Nanobody design against a Sphingomonas NTF2 family protein

The target is a nuclear transport factor 2 family protein from Sphingomonas sp., possibly just one domain of it. The site in question lies almost entirely on beta strands, with a mix of hydrophobic and polar side chains.

Target sequence: MKTLSFVRRTSVIAAAIFAVAATPVFAQTDARVAAEIIKLAQAQIDATVAQRPVTERMSAISEDYTLFQAFSNTRIDGKDAVVALNSATDLGGGKTLVTRMLNSRVQVYGDMAILTYNTYSINQDREGATSAEQARVTRVYAQRGGRWQNVHTHISRPAMPN

Starting nanobody: QVQLQESGGGLVQAGGSLRLSCVASGRTLSESLDVWFRQAPGKERKFVAAIPRDETFYAESVKGRFTISRDNAKNTVHLQMNSLKPEDTAVYYCHSRSLRTRVSYWGKGTQVTVSS

Predicted starting complex, target first:
């Protein structure tokens, strides 16, 4: 009488690999910073569209701010120079009627952050004629004294198709 | 010769609706930036809505209540105005700028009056 061998080999148990991914403290901090940066940029847009005083529009800009405008090769250095330029532009009578911030992204690097977005704006000249503009915007922020400041902006326009 | 003619204004109670039309003759609206403005008595002319090509833009005060649209077959731009308020009372102007020629045109305006 031969007894059958007992099969002791079972199928590989598919163990569910449970990875409890704790959200890194750095990642949560980045999301909060990103939301704050977008809020600051949106507030500047809103103040511009509402034609608020230049000082209100410039409230998040650092004293050492630099700017590349879409219309000129010249870098503008310093908050005072940018305020003077915006004040002169206001006297020219042109308006921004609406601006949409599109495809925004914030990249956070410690006490520095980079905001990139596209804009689609409707503008009106002093004669009342309207125009639509698209631009690419890069804003660089630095945290100083517990406050995020815009230290640099670069604005460019896409190449126009023929 | 290009001409813009607004229509659809009138008297309406607060909470009511109106549909404005701007008919263009002499060109195709699909090649233009079309904008609605309004002017209340004693105030400057204000932006209401724009439709550059197929995207839509609104002043914050009208967002969610007004809808701009274009009917290319009829060369007409519409402004659907819902949930009207007394502060929407104004003359509404149609503005069009040809993307090709860059010439701008204005309509004569249509009165909208919203009673409380």
């Amino acid at each position: 009488m031969k007894t059958l061998s007992f099969v002791r080999r079972t199928s590989v148990i598919a163990a569910a690999i449970f990875a409890v991914a704790a959200t890194p403290v750095f990642a949560q901090t980045d999301a909060r910073v990103a939301a704050e940066i977008i809020k600051l940029a949106q507030a500047q847009i809103d103040a511009t569209v509402a034609q608020r005083p230049v000082t209100e529009r410039m409230s998040a800009i650092s004293e050492d701010y630099t700017l590349f405008q879409a219309f000129s090769n010249t870098r503008i250095d310093g908050k005072d120079a940018v305020v003077a330029l915006n004040s002169a532009t206001d006297l020219g009578g042109g308006k921004t009627l609406v601006t949409r911030m599109l495809n925004s992204r914030v990249q956070v690097y410690g006490d520095m952050a980079i905001l990139t977005y596209n804009t689609y704006s409707i503008n009106q000249d002093r004669e009342g004629a309207t125009s639509a503009e698209q631009a690419r915007v890069t804003r660089v922020y630095a945290q100083r004294g517990g406050r995020w400041q815009n230290v640099h902006t670069h604005i460019s326009r896409p190449a126009m198709p023929n | 010769q290009v001409q813009l003619q607004e229509s659809g204004g009138g008297l309406v109670q607060a909470g009511g609706s109106l549909r404005l039309s701007c008919v263009a003759s002499g060109r195709t609206l699909s090649e233009s930036l079309d904008v609605w403005f309004r002017q209340a008595p004693g105030k400057e002319r204000k932006f209401v809505a724009a439709i550059p090509r197929d995207e839509t833009f609104y002043a914050e005060s009208v967002k969610g209540r007004f809808t701009i649209s274009r009917d290319n077959a009829k060369n007409t731009v519409h402004l659907q105005m819902n949930s009207l308020k007394p502060e929407d009372t104004a003359v509404y102007y149609c503005h069009s700028r040809s993307l090709r020629t860059r010439v701008s045109y204005w309509g004569k305006g249509t009165q909208v009056t919203v009673s409380s």

Residues are numbered sequentially along each chain, with no antibody scheme. All structures and effects described here came from computer prediction, not measurement. The starting nanobody had no reliably modelled position on the target. Each variant was built on the baseline, meaning the best design up to that point, and compared with it.

1. A50I and E55I in CDR2, with H95L in CDR3, were predicted to impair binding. All three made the nanobody more hydrophobic, but neither version settled convincingly on the target, so there were no contacts to explain the decline. The starting design remained the baseline.

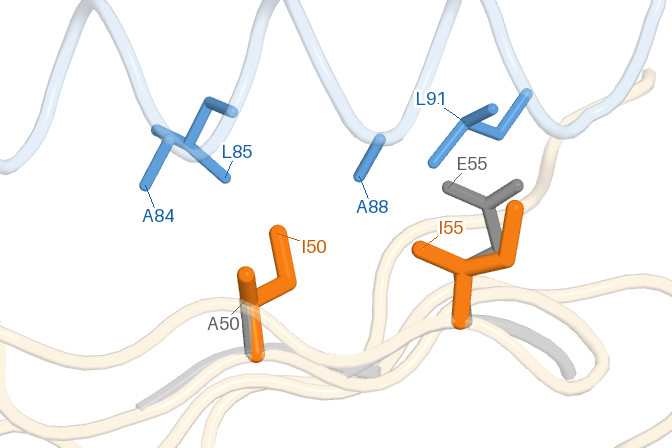
A50I and E55I with target Ala84, Leu85, Ala88 and Leu91; in the close-ups, old side chains are gray, new ones orange and target residues blue. In every panel, a dashed line is a polar contact in that particular model; some don't hold up in repeat predictions, and the text doesn't count them.

2. Pairing V35Q in CDR1 with E55V was predicted to impair binding too. One change added a polar amide and the other removed a negative charge. The placement was again too uncertain to suggest a reason, and both were dropped.

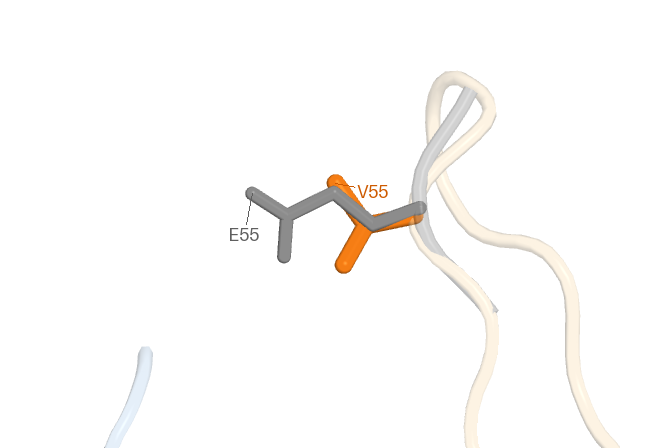
E55V, with no target residue near enough to be drawn.

3. The neighbouring CDR2 changes P52V and R53N were predicted to improve binding. The nanobody now had a credible placement, with Val52 resting against the target's Tyr120 and Asn53 just grazing it. Replacing proline may have let the loop adjust, and losing arginine may have eased the approach to a surface bearing the target's Arg100, but neither change was tried alone. This variant became the baseline.

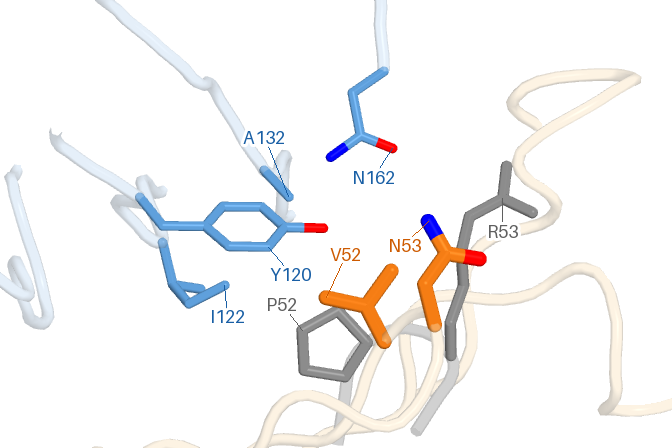
P52V and R53N with target Tyr120, Ile122, Ala132 and Asn162.

4. With S30A in CDR1 and E55D, the changes were predicted to impair binding, and the model no longer placed the nanobody reliably. The binder's Ser30 had made no lasting contact, whereas its Glu55 had formed a salt bridge with target Arg100 and leaned on Tyr120. Aspartate keeps the charge but is one carbon shorter, so it may have been unable to reach both. The baseline stood.

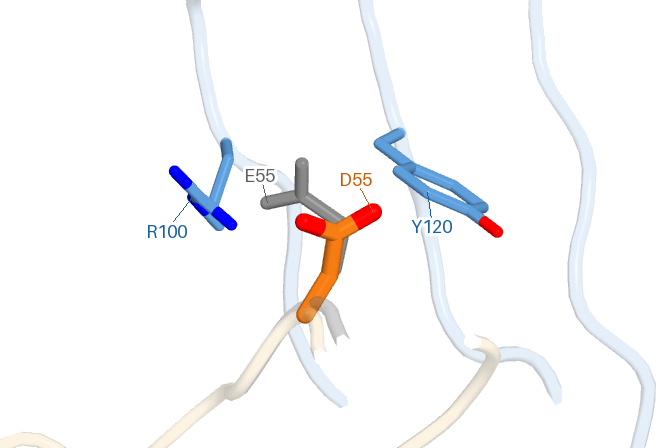
E55D with target Arg100 and Tyr120.

5. L33R in CDR1 plus F57Y in CDR2 was predicted to impair binding severely. The binder's Leu33 had lain against target Thr130, Ser131 and Ala132, and its Phe57 against Val98, Arg100, Tyr120 and Ile122. No dependable binding geometry survived. Burying either a charge or an extra hydroxyl can be costly without a polar partner, so either change could have been responsible. Neither was kept.

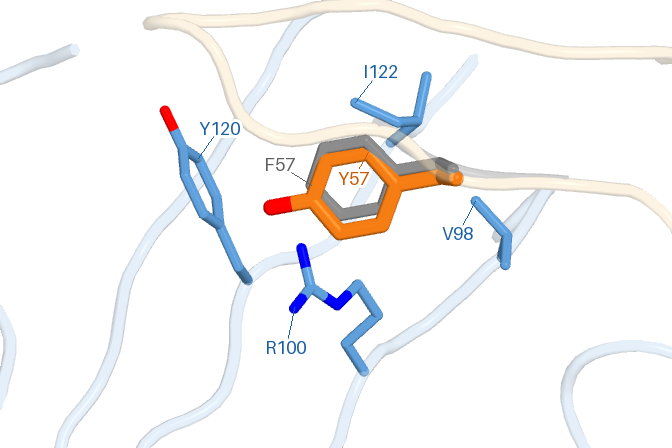
F57Y with target Val98, Arg100, Tyr120 and Ile122.

6. Three aromatic changes, V52W, E55Y and S104F, were predicted to improve binding greatly. Trp52 kept valine's contact with target Tyr120 and also reached Ala132 and Gln134. Tyr55 gave up the salt bridge to Arg100 but both pressed against Tyr120 and hydrogen-bonded to it. In CDR3, Phe104 covered target Ala129, which serine had only brushed, and the binder's Arg97 moved against that alanine too. Broader packing apparently outweighed the lost charge pairs, which also included binder Glu44 with target Lys95. This became the baseline.

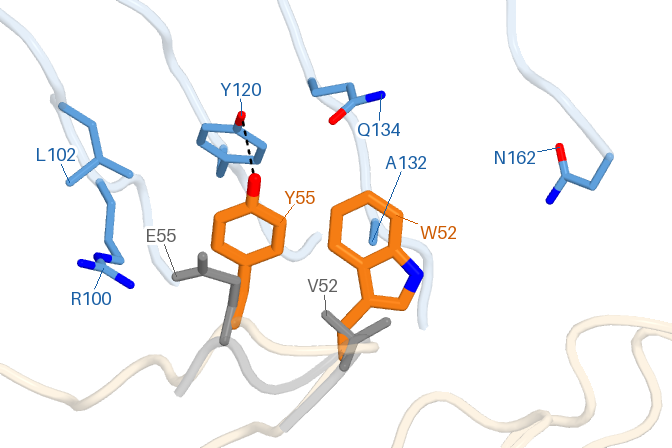
V52W and E55Y with target Arg100, Leu102, Tyr120, Ala132, Gln134 and Asn162.

7. Reverting two of those changes, Y55E and F104S, was predicted to impair binding sharply. With the rings that had met target Tyr120 and Ala129 gone, the placement became uncertain even though the binder's Trp52 remained. Tryptophan alone therefore did not account for the previous gain, and Tyr55, Phe104 or both were needed. The baseline kept both.

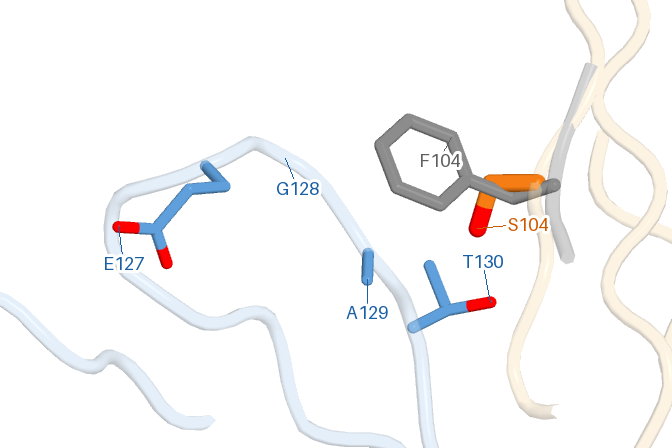
F104S with target Glu127, Gly128, Ala129 and Thr130.

8. Y55F together with F57L was predicted to impair binding by a wide margin. The first removed the hydroxyl from a residue that had hydrogen-bonded to target Tyr120, and the second put a smaller, branched side chain into the patch around Val98 and Ile122. The nanobody lost its defined position and the variant was discarded, suggesting that hydrophobicity alone was not enough for this pair.

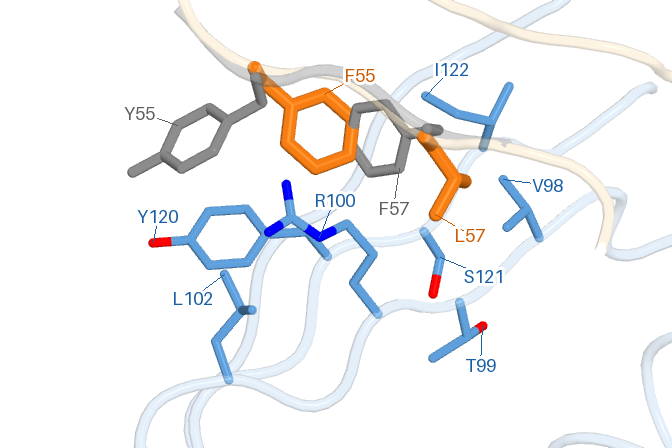
F57L and Y55F with target Val98, Arg100, Leu102, Tyr120 and Ile122.

9. In CDR3, H95T and F104W were predicted to impair binding heavily. The binder's His95 had touched and hydrogen-bonded to target Thr130, while its Phe104 sat on Ala129. Threonine may have been too short to stand in for histidine, or tryptophan too bulky, but the model offered no trustworthy complex to distinguish these ideas. The baseline was unchanged.

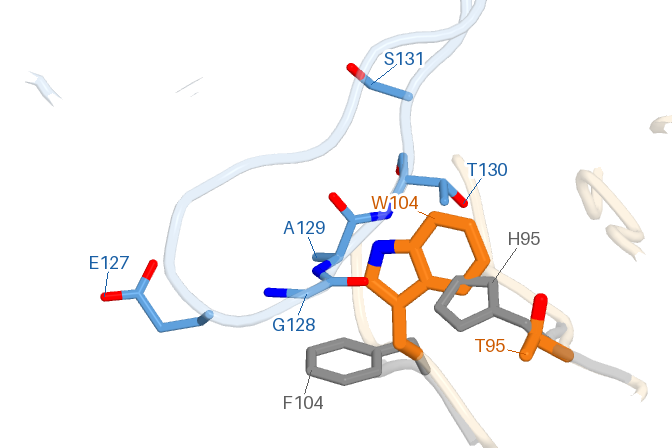
F104W and H95T with target Glu127, Gly128, Ala129, Thr130 and Ser131.

10. W52N with F57N was also predicted to impair binding greatly. Small polar amides replaced two rings that had flanked target Tyr120, one extending toward Ala132 and the other toward Val98. Losing so much nonpolar surface plausibly explained why no clear placement remained. Both changes were dropped.

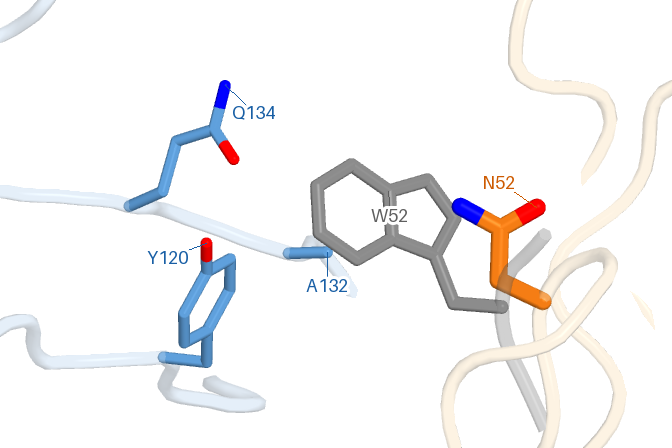
W52N with target Tyr120, Ala132 and Gln134.

11. Combining Y55D and F57L was predicted to impair binding drastically, leaving the docking unresolved. Aspartate could in principle have paired with target Arg100, but it offered no ring to set against Tyr120. Leucine at binder position 57 was shared with variant 8, making it a suspect without isolating it. The baseline held.

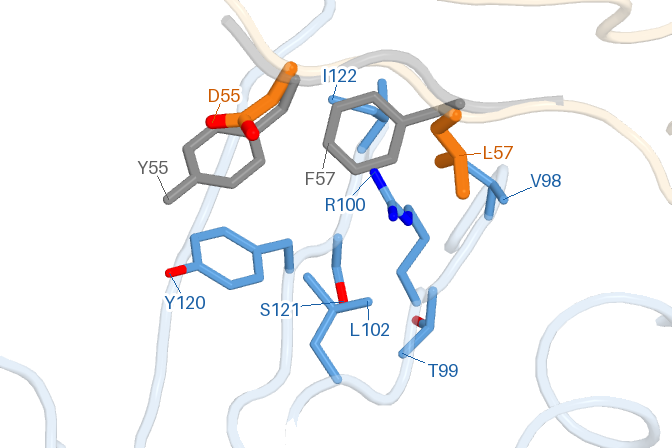
F57L and Y55D with target Val98, Arg100, Leu102, Tyr120 and Ile122.

12. W52V and the CDR3 change V103K were predicted to improve binding. Val52 still met target Tyr120 but lost tryptophan's contacts with Ala132 and Gln134, and the binder's Tyr55 lost its hydrogen bond to Tyr120. Neither valine nor lysine at 103 had a persistent target contact. These contacts did not explain the gain, although they showed that the large ring and that hydrogen bond were dispensable here. This variant became the baseline.

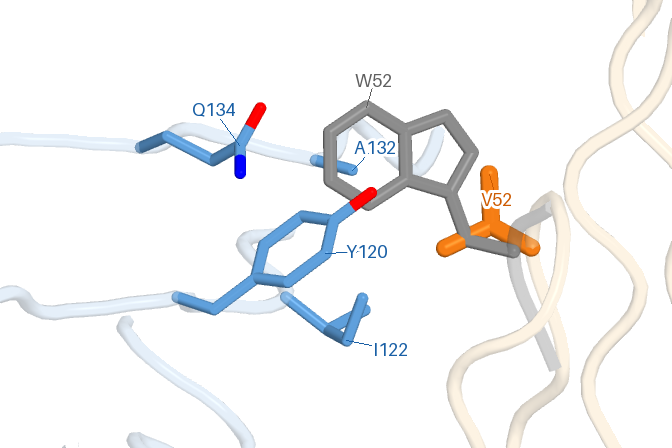
W52V with target Tyr120, Ile122, Ala132 and Gln134.

13. The set Y55F, H95Y and F104R was predicted to impair binding severely, with no reliable complex remaining. The binder's Tyr55 had only been packing on target Tyr120, which phenylalanine might also have done. His95, however, had touched target Ala129 and hydrogen-bonded to both the backbone and side chain of Thr130, an arrangement tyrosine probably could not copy. Arginine also put a charge where Phe104 had covered Ala129. None was carried forward.

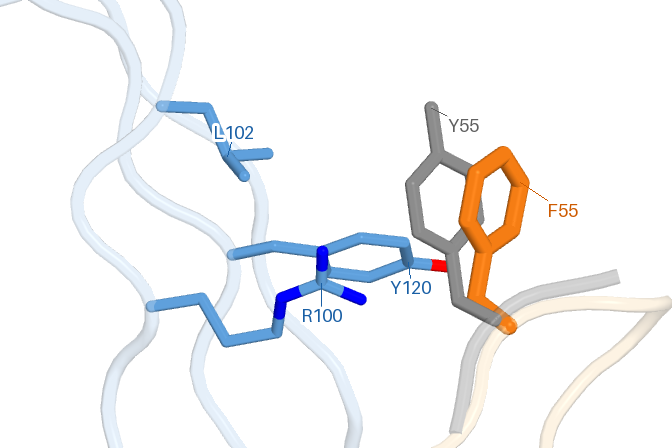
Y55F with target Arg100, Leu102 and Tyr120.

14. L33V and the CDR2 change T56S, each removing one carbon, were predicted to impair binding greatly. In the baseline, the binder's Leu33 spanned target Ile122, Thr130 and Ser131, and its Thr56 hydrogen-bonded through the backbone to Arg100. Serine has the same backbone, so valine's shorter reach seemed the likelier reason the placement dissolved, though threonine may have helped hold the local shape. The baseline stayed.

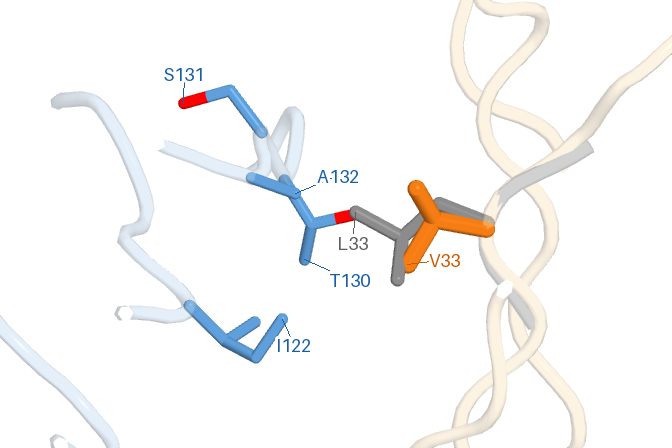
L33V with target Ile122, Thr130, Ser131 and Ala132.

15. L33I, A50P and F57L were together predicted to impair binding sharply. All three original binder residues had touched target Ile122. Isoleucine shifted a branch, proline constrained the backbone and leucine removed a ring, so the fit around that one target residue may have been disturbed from several sides. The variant had no convincing placement and was set aside.

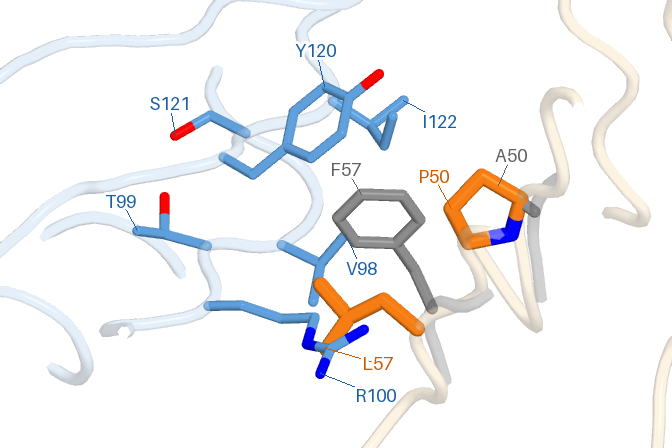
F57L and A50P with target Val98, Arg100, Tyr120 and Ile122.

16. L33F, F57Q and the CDR3 change R97K were predicted to impair binding heavily, again leaving the position uncertain. Phenylalanine added bulk near target Ile122 and Thr130, while glutamine made the contact with Val98 and Tyr120 polar. Lysine kept the binder's charge at 97 but lacked the flat, branched tip of arginine, a residue that had touched Ala129 and hydrogen-bonded to the Thr130 backbone. Any of these could have mattered, and none was kept.

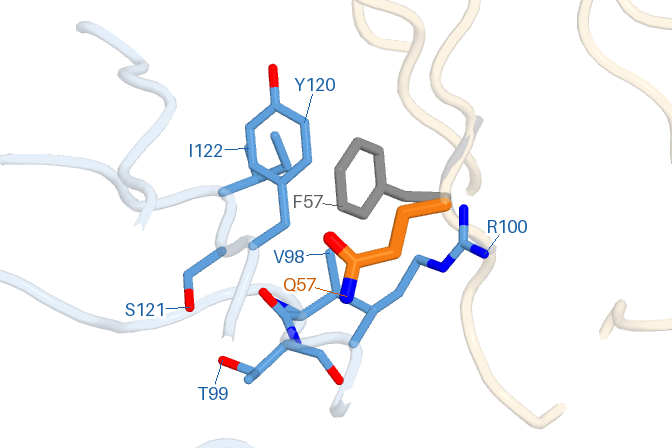
F57Q with target Val98, Arg100, Tyr120 and Ile122.

Variant 12 was the best design overall. It carried P52V, R53N, E55Y, V103K and S104F, had a confidently modelled interface and was predicted to bind far better than the start.

Final nanobody: QVQLQESGGGLVQAGGSLRLSCVASGRTLSESLDVWFRQAPGKERKFVAAIVNDYTFYAESVKGRFTISRDNAKNTVHLQMNSLKPEDTAVYYCHSRSLRTRKFYWGKGTQVTVSS

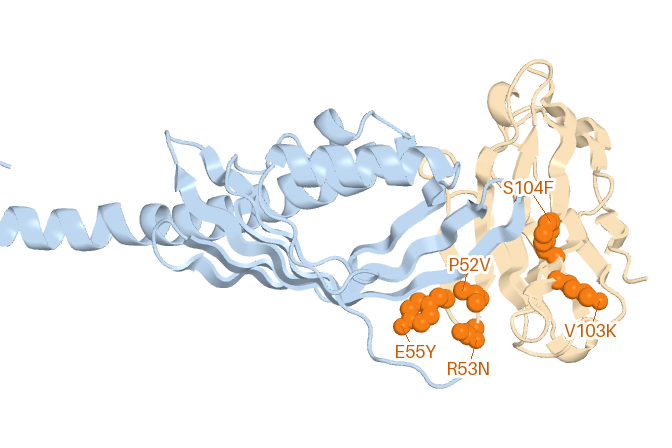
The whole final complex, with the target pale blue, the binder pale orange and side chains that differ from the start as orange spheres.

For this target, the predictions favored close, mostly nonpolar packing across the strands. The binder's Phe57 covered target Val98, Arg100, Tyr120 and Ile122, with Tyr55 and a modest hydrophobic residue, Val52, also meeting Tyr120. Binder Leu33 and Ala50 closed around target Ile122, Val35 touched Thr130, and framework Phe37 and Phe47 both rested on target Leu97.

Polar contacts added to that packing. The binder's His95 and Arg97 hydrogen-bonded to target Thr130, next to where Phe104 covered Ala129, and the Thr56 backbone bonded to target Arg100. A salt bridge to Arg100 was not required.

The predictions argued against altering binder Leu33, Phe57 or His95, even conservatively, and against removing the Tyr55 and Phe104 rings together. Every such variant fared worse, though each carried several changes, so these are cautions and not proof that any one residue is essential.